# A minibinder on the strand edge and helix of hydroxymyristoyl-ACP dehydratase

The binder covered an exposed strand edge, the helix beside it and several neighbouring loops on hydroxymyristoyl-ACP dehydratase from Acidihalobacter. The structures and outcomes described here came from modelling, and though plausible, they were not tested by experiment.

Target sequence: MNQPGFNIPPSHPALTGHFPGEPIVPGVVILDEVIAAASAAWPELRISGVRTAKFHTPLKPDEACRIEFECTPTGQLRFAARHGDTLVAEGSLAVADDDA

Starting binder, 77 residues: GYYTIPNLRLERVPLDPKYPYGSLVIRPDDDDHYLFTMYLERDGEARRLSARVSKKEFEKNPKLIMMAFGPANVEIQ

Predicted complex (target, then binder):
């Protein structure tokens, strides 16, 4: 297993009341996992958040996600999170640049 | 479901027992925006993720915005 990813357990505290009878992982929880994965892959970067993220498909607990990162020609760090072949979320991270 | 979160800011913070992990706090930010803050835990440390949300956009589709921020346990100041 060479690719970053995450799995949100049904016991995650952010799932309480979100939504009764239909647990859906909050988008911000997904983004916190993406930030953590990027920080682990690039410990030299100061990742301060998410510049933008689009959510395409709801994610349920225990649906394992794979994360792919790409540095664009403009220097932005983009991500895509997928469950199987289904795109869950995509966007770009906010990276603080002290040496600019 | 198709929704967008702009400009989410991550901060590491001291634990605040008033805001258990998984909590959402909504506060006025200015006349036209709320500040939505979600409190999460990672590796035993508290962190918060926050975004400014247009009041107009929230009123337009509040269910969609709430998909981005959990749970129904919401506190408004």

The binder's first strand paired with the target's Ser48 to Phe55. Its third and fourth strands lay against the target's helix from Gly27 to Ala36, and its second helix reached the loop bearing the target's His18 and Phe19. Each trial was compared with the working design, the best up to that point.

## The strands against the target's helix

The first trial put lysine in place of the binder's Leu8, which packed against the target's Val28, Leu31 and Val50. Predicted binding was much weaker. Lysine kept the backbone hydrogen bond to Val50 but packed only on Leu31, and the neighbouring Asn7 lost its own bond to Val50. A charged group was probably costly in this hydrophobic pocket.

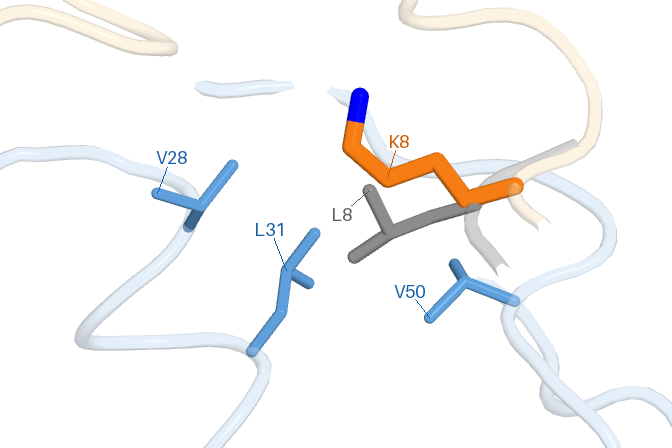
Lysine in place of Leu8 near Val28, Leu31 and Val50, with the old side chain gray, the new one orange and target residues blue. Here and below, any dashes link polar atoms that lie close in one sampled model; a bond that most other predictions lack is treated as absent in the text.

Next came isoleucine in place of the binder's Leu49, which rested on the target's Val28 and Asp32. The predicted effect was negative. Isoleucine touched the same two residues, so the contacts did not explain the loss, though branching closer to the backbone may have fitted less well.

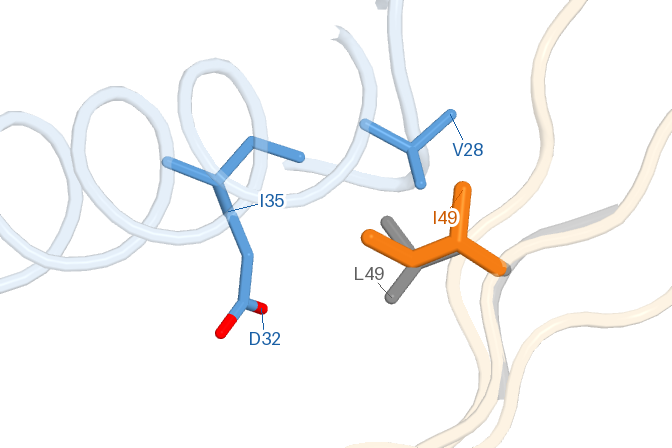
Isoleucine in place of Leu49, with the target's Val28, Asp32 and Ile35.

## The second helix and the loop after it

Serine was tried in place of the binder's Ala68, whose backbone hydrogen-bonded to the target's Gly27 and Val28. Predicted binding was essentially unchanged, and alanine stayed. Both bonds survived, as might be expected when the main chain does the work.

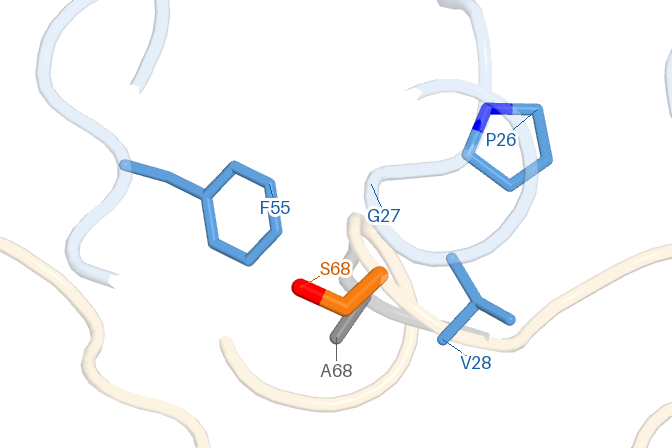
Serine in place of Ala68, with the target's Pro26, Gly27, Val28 and Phe55.

The fourth trial put serine in place of the binder's Pro71, which only grazed the target's Ala14, Thr16, Gly17 and His18. Predicted binding was stronger, and the change entered the working design. Serine hydrogen-bonded to the backbone of Gly17 and His18, probably satisfying polar groups to which proline could donate nothing.

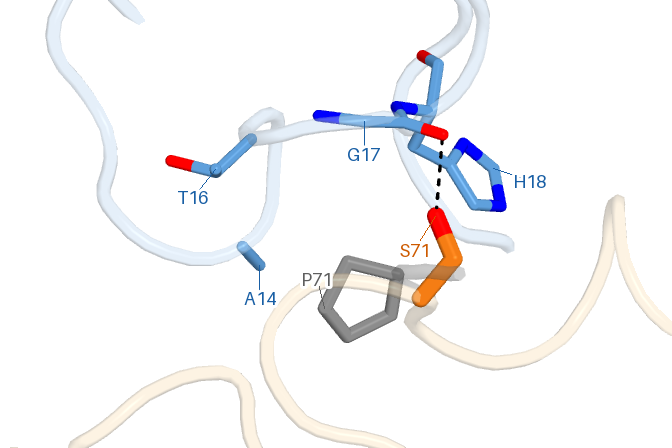
Serine in place of Pro71, with the target's Ala14, Thr16, Gly17 and His18.

## The sheet and its charges

The fifth trial combined lysine in place of the binder's Pro6, arginine in place of Lys18 and asparagine in place of Met38. The proline had brushed the target's Arg51 and Thr52, Lys18 had no lasting contact, and the methionine packed on the target's Pro26 and Val28. The predicted effect was positive, and all three were carried forward. Lys6 remained marginal, Arg18 made no lasting contact, and Asn38 kept only Val28. Removing a proline may have helped the pairing strand, but no change was tested alone and the contacts offered no clear explanation.

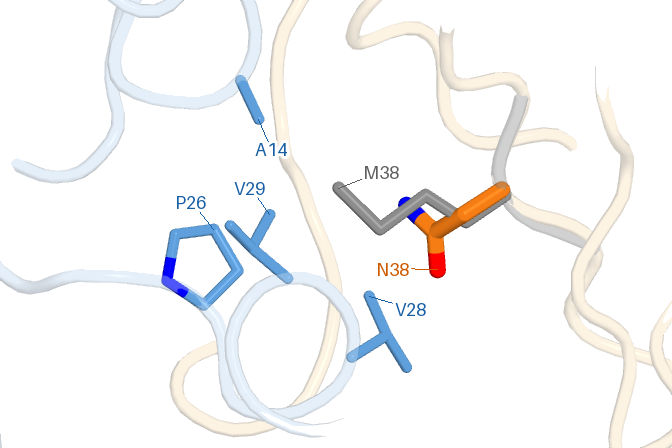
Asparagine in place of Met38, with the target's Ala14, Pro26, Val28 and Val29.

With aspartate in place of the binder's Arg9, which hardly reached the target's Ser48, predicted binding stayed about level. Arginine was retained. Aspartate was just as peripheral, suggesting that charge mattered little here.

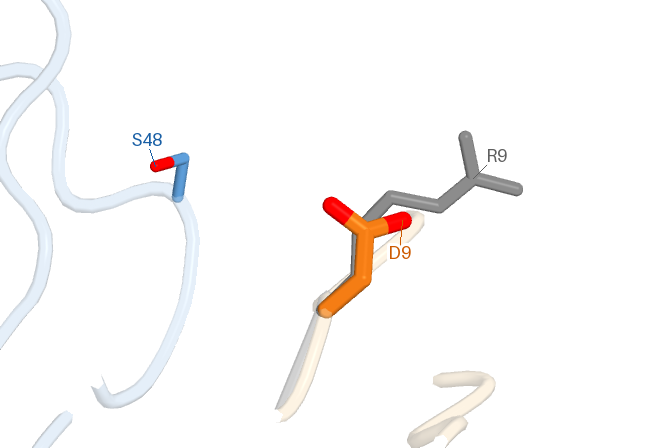
Aspartate in place of Arg9, beside the target's Ser48.

The seventh trial put glutamate in place of the binder's Lys6, arginine in place of Leu40 and glutamate in place of Arg42. Lys6 had skimmed the target's strand, Leu40 packed on the target's Val29 and Asp32, and Arg42 formed salt bridges with its Asp32 and Glu33. Predicted binding was far weaker. Glu6 stayed marginal, Arg40 scarcely touched the helix, and Glu42 brought a negative charge close to Asp32. Lost packing and repulsion where there had been attraction were both likely contributors, in unknown shares.

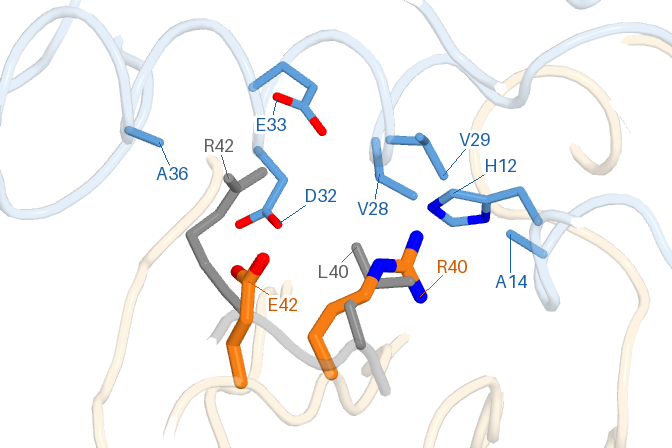
Arginine in place of Leu40 and glutamate in place of Arg42, with target residues including Val29, Asp32, Glu33 and Ala36.

## Around the target's Phe19 and Phe55

Glutamine was then tried in place of the binder's Met66, which packed on the target's Phe19 and hydrogen-bonded through its backbone to His18. The predicted effect was neutral, and methionine stayed. Glutamine kept both contacts, so a polar chain of similar length apparently served as well.

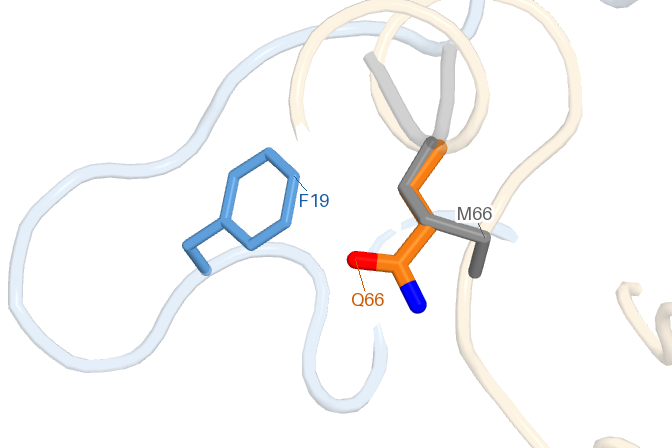
Glutamine in place of Met66, beside the target's Phe19.

The ninth trial put tyrosine in place of the binder's Met66, leucine in place of Met67 and aspartate in place of Ala68. Both methionines touched the target's Phe19, Met67 also reached Pro58, and Ala68 by then lay against the target's Phe55. Predicted binding came out weaker. The backbone bonds held, Tyr66 stayed on Phe19, and Leu67 exchanged Pro58 for the target's Ile24. Asp68 set a carboxylate against Phe55, a plausible penalty, although either neighbour could have contributed.

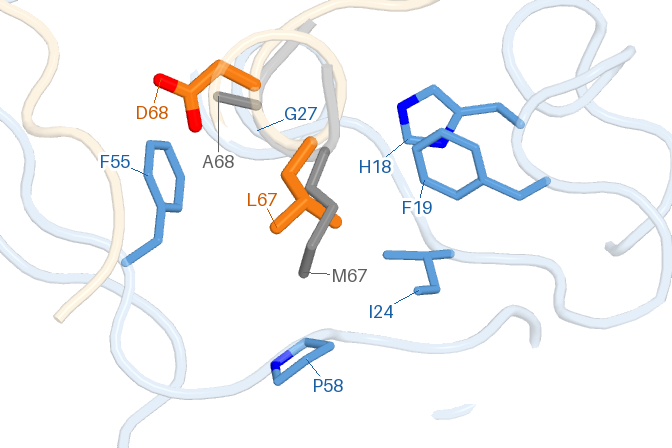
Leucine in place of Met67 and aspartate in place of Ala68, with target residues including Phe19, Ile24, Phe55 and Pro58.

The tenth combined tryptophan in place of the binder's Ile5, tryptophan in place of Tyr21 and leucine in place of Ala72. The old residues packed on the target's Phe55, Pro13 and Thr16, respectively. Together the changes had a negative predicted effect. Trp5 and Leu72 kept those partners and Trp21 shifted to the target's His12, Ala14 and Val29, but the binder's Leu8 lost Val28 and Leu31, and its Leu40 lost Val29. The added bulk may have eased the central leucines off the target.

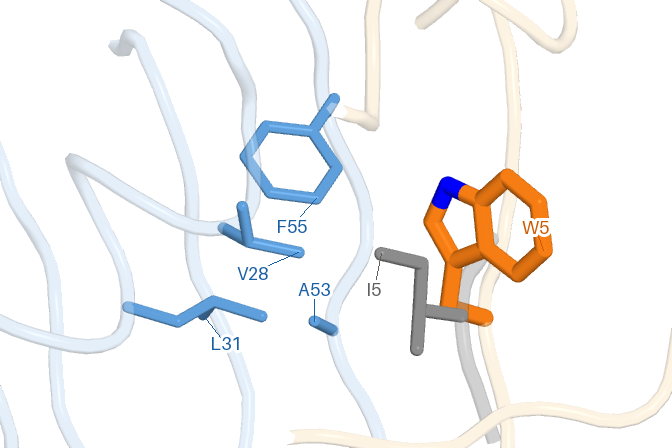
Tryptophan in place of Ile5, with the target's Val28, Leu31, Ala53 and Phe55.

Tryptophan was next tried in place of the binder's Tyr2, which lay along the target's Phe55, His56, Thr57 and Pro58. Predicted binding hardly moved, and tyrosine stayed. Only the backbone bond to Phe55 remained, hinting that the ring's packing had been worth little.

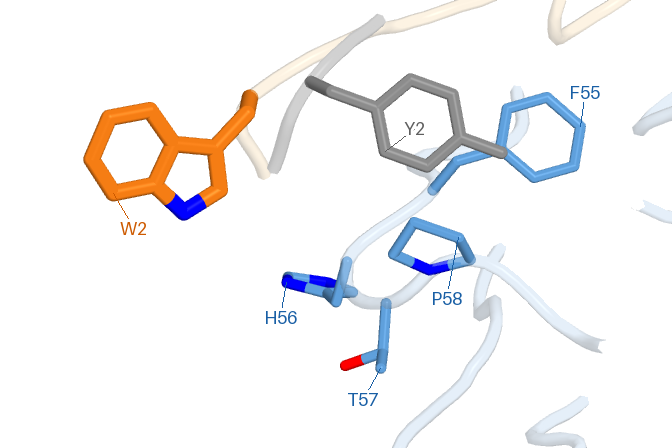
Tryptophan in place of Tyr2, with the target's Phe55, His56, Thr57 and Pro58.

The twelfth trial put methionine in place of the binder's Tyr21, glutamine in place of Lys63 and isoleucine in place of Phe69. The old side chains touched the target's Pro13, Phe19 and Val28, respectively. The net predicted effect was negligible, and none was adopted. Each replacement kept its partner; Met21 added the target's His12, while Ile69 lost a backbone bond to His18. These sites seemed tolerant, though opposing effects could have cancelled.

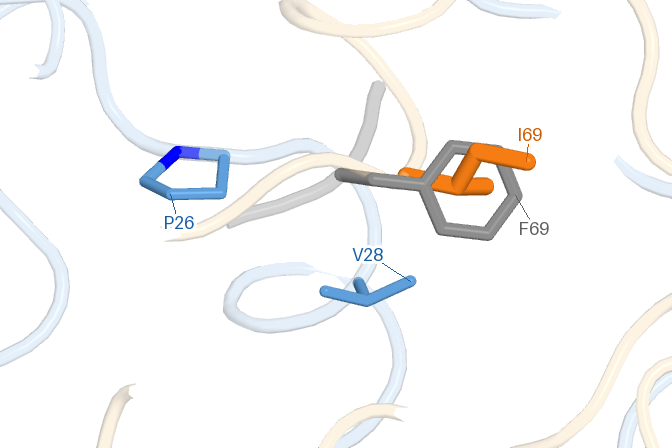
Isoleucine in place of Phe69, with the target's Pro26 and Val28.

Then came arginine in place of the binder's Ala68, still touching the target's Phe55 and bonded to Gly27 and Val28. Predicted binding strengthened, and arginine joined the working design. It kept the backbone bonds but left Phe55. The binder's Tyr3 regained packing on Phe55 and a hydrogen bond to Gly27, and Ile5 also settled on Gly27, although Ser71 lost its bond to the target's Gly17. With no new salt bridge evident, the benefit may have come indirectly, from better seating of the first strand.

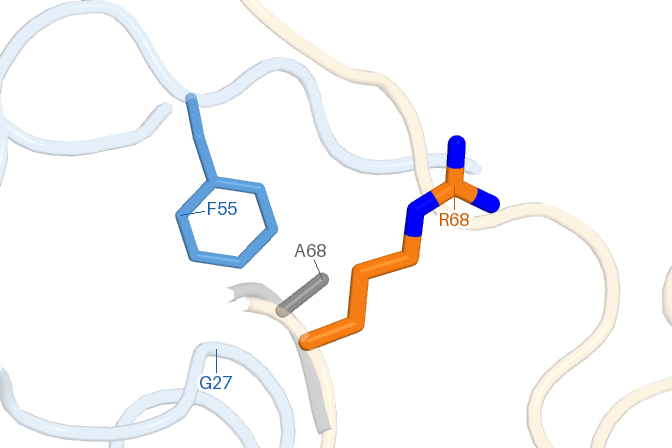
Arginine in place of Ala68, with the target's Gly27 and Phe55.

Phenylalanine in place of the binder's Tyr2, which still spanned the target's Phe55 to Pro58, left predicted binding much as it was and was not kept. The ring packed on His56 and Pro58 and the backbone bond held, so the hydroxyl appeared dispensable.

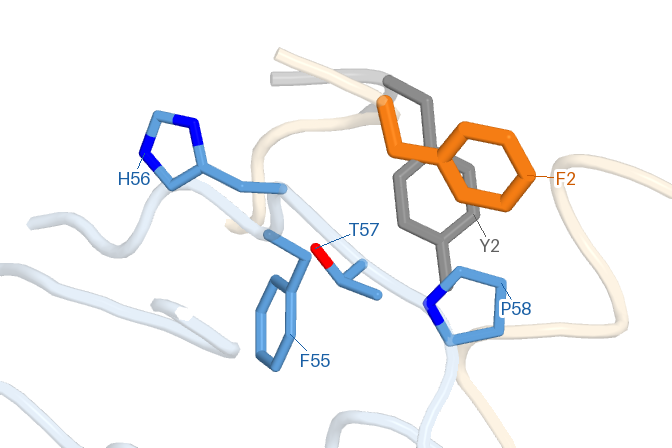
Phenylalanine in place of Tyr2, with the target's Phe55, His56, Thr57 and Pro58.

## The centre and the rim

The fifteenth trial combined arginine in place of the binder's Asn38, aspartate in place of Arg68 and lysine in place of Ala72. Asn38 touched the target's Val28, Arg68 bonded to Gly27 and Val28, and Ala72 rested on Thr16. The predicted effect was strongly negative. Arg38 gained a hydrogen bond to the target's Ala14 backbone, and Lys72 stayed on Thr16. Asp68 pressed against Gly27 and Phe55, while the binder's Tyr3 and Ile5 lost their recently gained contacts. Aspartate at this position was again a suspect, but again had not been isolated.

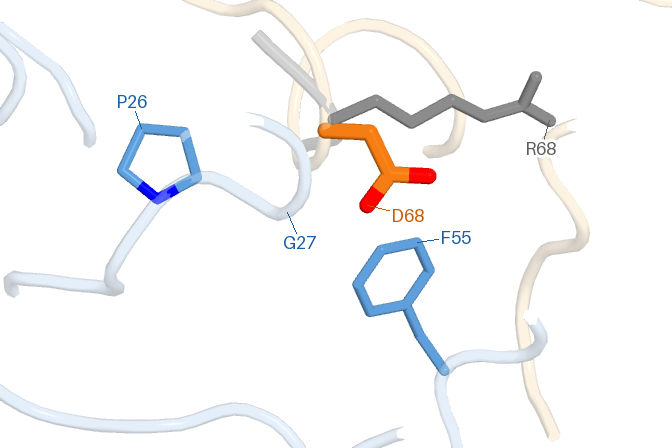
Aspartate in place of Arg68, with the target's Pro26, Gly27 and Phe55.

The sixteenth put lysine in place of the binder's Leu8, methionine in place of Arg9 and asparagine in place of Arg42. Leu8 filled the target's hydrophobic pocket, Arg9 grazed Ser48, and Arg42 paired with Asp32 and Glu33. Predicted binding became much weaker. Lys8 lost the target's Leu31, Met9 remained peripheral, and Asn42 offered a hydrogen bond to Asp32 instead of the salt bridges. The first trial suggested that lysine alone could account for this, though losing the arginine probably added to it.

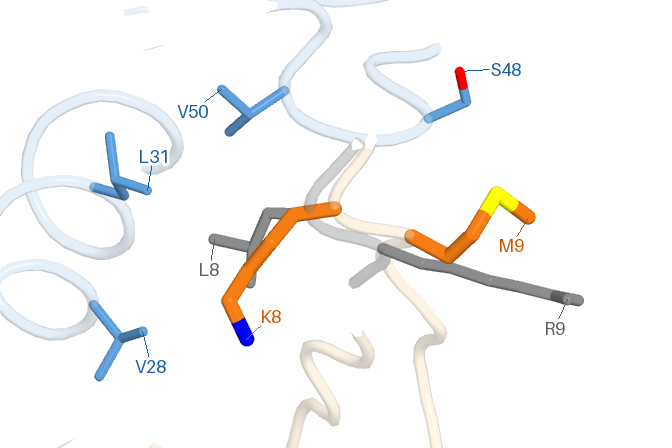
Lysine in place of Leu8 and methionine in place of Arg9, with the target's Val28, Leu31, Ser48 and Val50.

Lysine was then tried by itself in place of the binder's Ala72, which sat on the target's Thr16. The predicted effect was about neutral, and alanine stayed. Lysine reached the target's Pro13 as well, to no evident benefit. The loss in the fifteenth trial therefore more likely arose at binder positions 38 or 68.

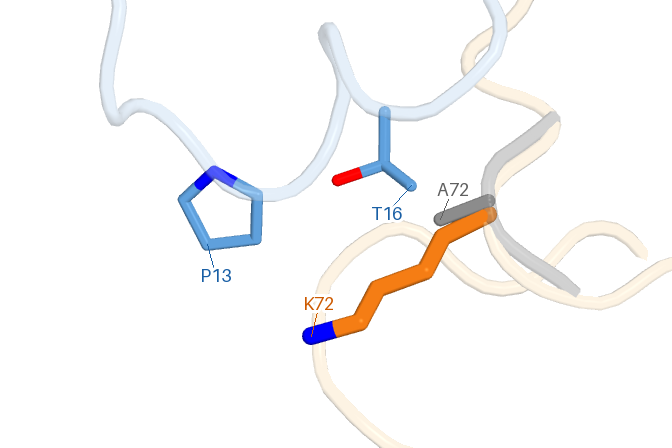
Lysine in place of Ala72, with the target's Pro13 and Thr16.

The eighteenth trial put glutamine in place of the binder's Tyr2, lying along the target's Phe55 to Pro58. Predicted binding was again little changed, and tyrosine remained. Glutamine touched only His56 and lacked even the backbone bond, further suggesting that this end of the strand contributed little.

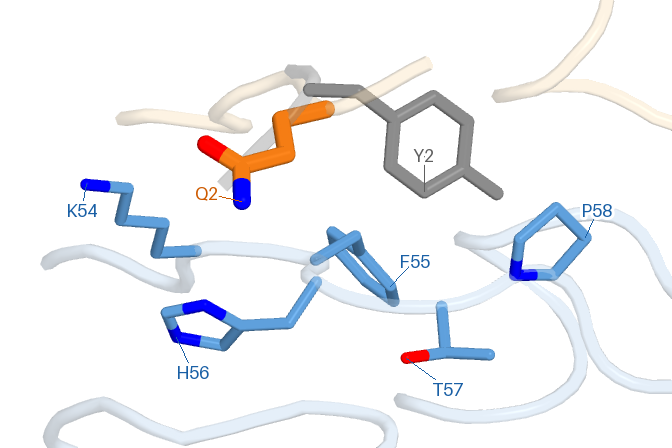
Glutamine in place of Tyr2, with the target's Lys54, Phe55, His56, Thr57 and Pro58.

## What the target wants from a binder

The best design carried Lys6, Arg18, Asn38, Arg68 and Ser71. Its predicted binding was far stronger than that of the starting binder, and its interface was modelled with confidence.

Final binder: GYYTIKNLRLERVPLDPRYPYGSLVIRPDDDDHYLFTNYLERDGEARRLSARVSKKEFEKNPKLIMMRFGSANVEIQ

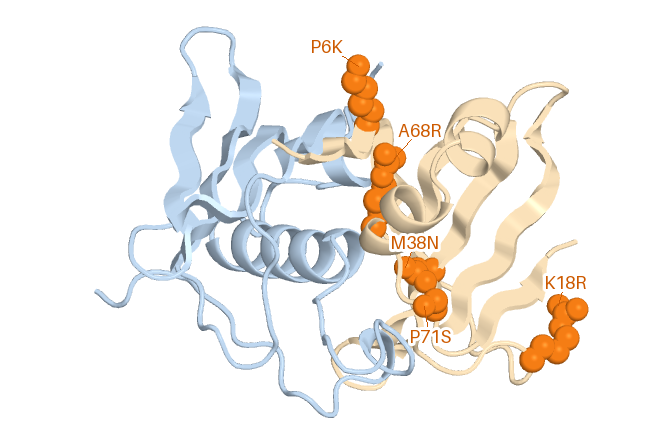
The final complex, with the target pale blue, the binder pale orange and side chains that differ from the start as orange spheres.

The predictions favored a binder strand paired along the target's Ser48 to Phe55, with Leu8 filling the pocket formed by Val28, Leu31 and Val50. Beside it, the binder's Leu40 and Leu49 covered the target's helix, while Arg42 and Arg47 supplied positive charge to Asp32, with Arg42 also reaching Glu33. Binder residues 66 to 69 gripped the target's His18, Gly27 and Val28 through backbone hydrogen bonds. Arginine was preferred at position 68 and serine over proline at 71, although the serine's bonds were no longer evident in the final model. Binder positions 2 and 9 tolerated varied chemistry, as did 66 with glutamine and 72 with lysine.

The predictions argued most clearly against lysine at binder position 8, and also against isoleucine at 49. Less certainly, because the changes came in groups, they disfavored giving up Leu40 or Arg42, placing aspartate at 68, and crowding the hydrophobic centre with large rings.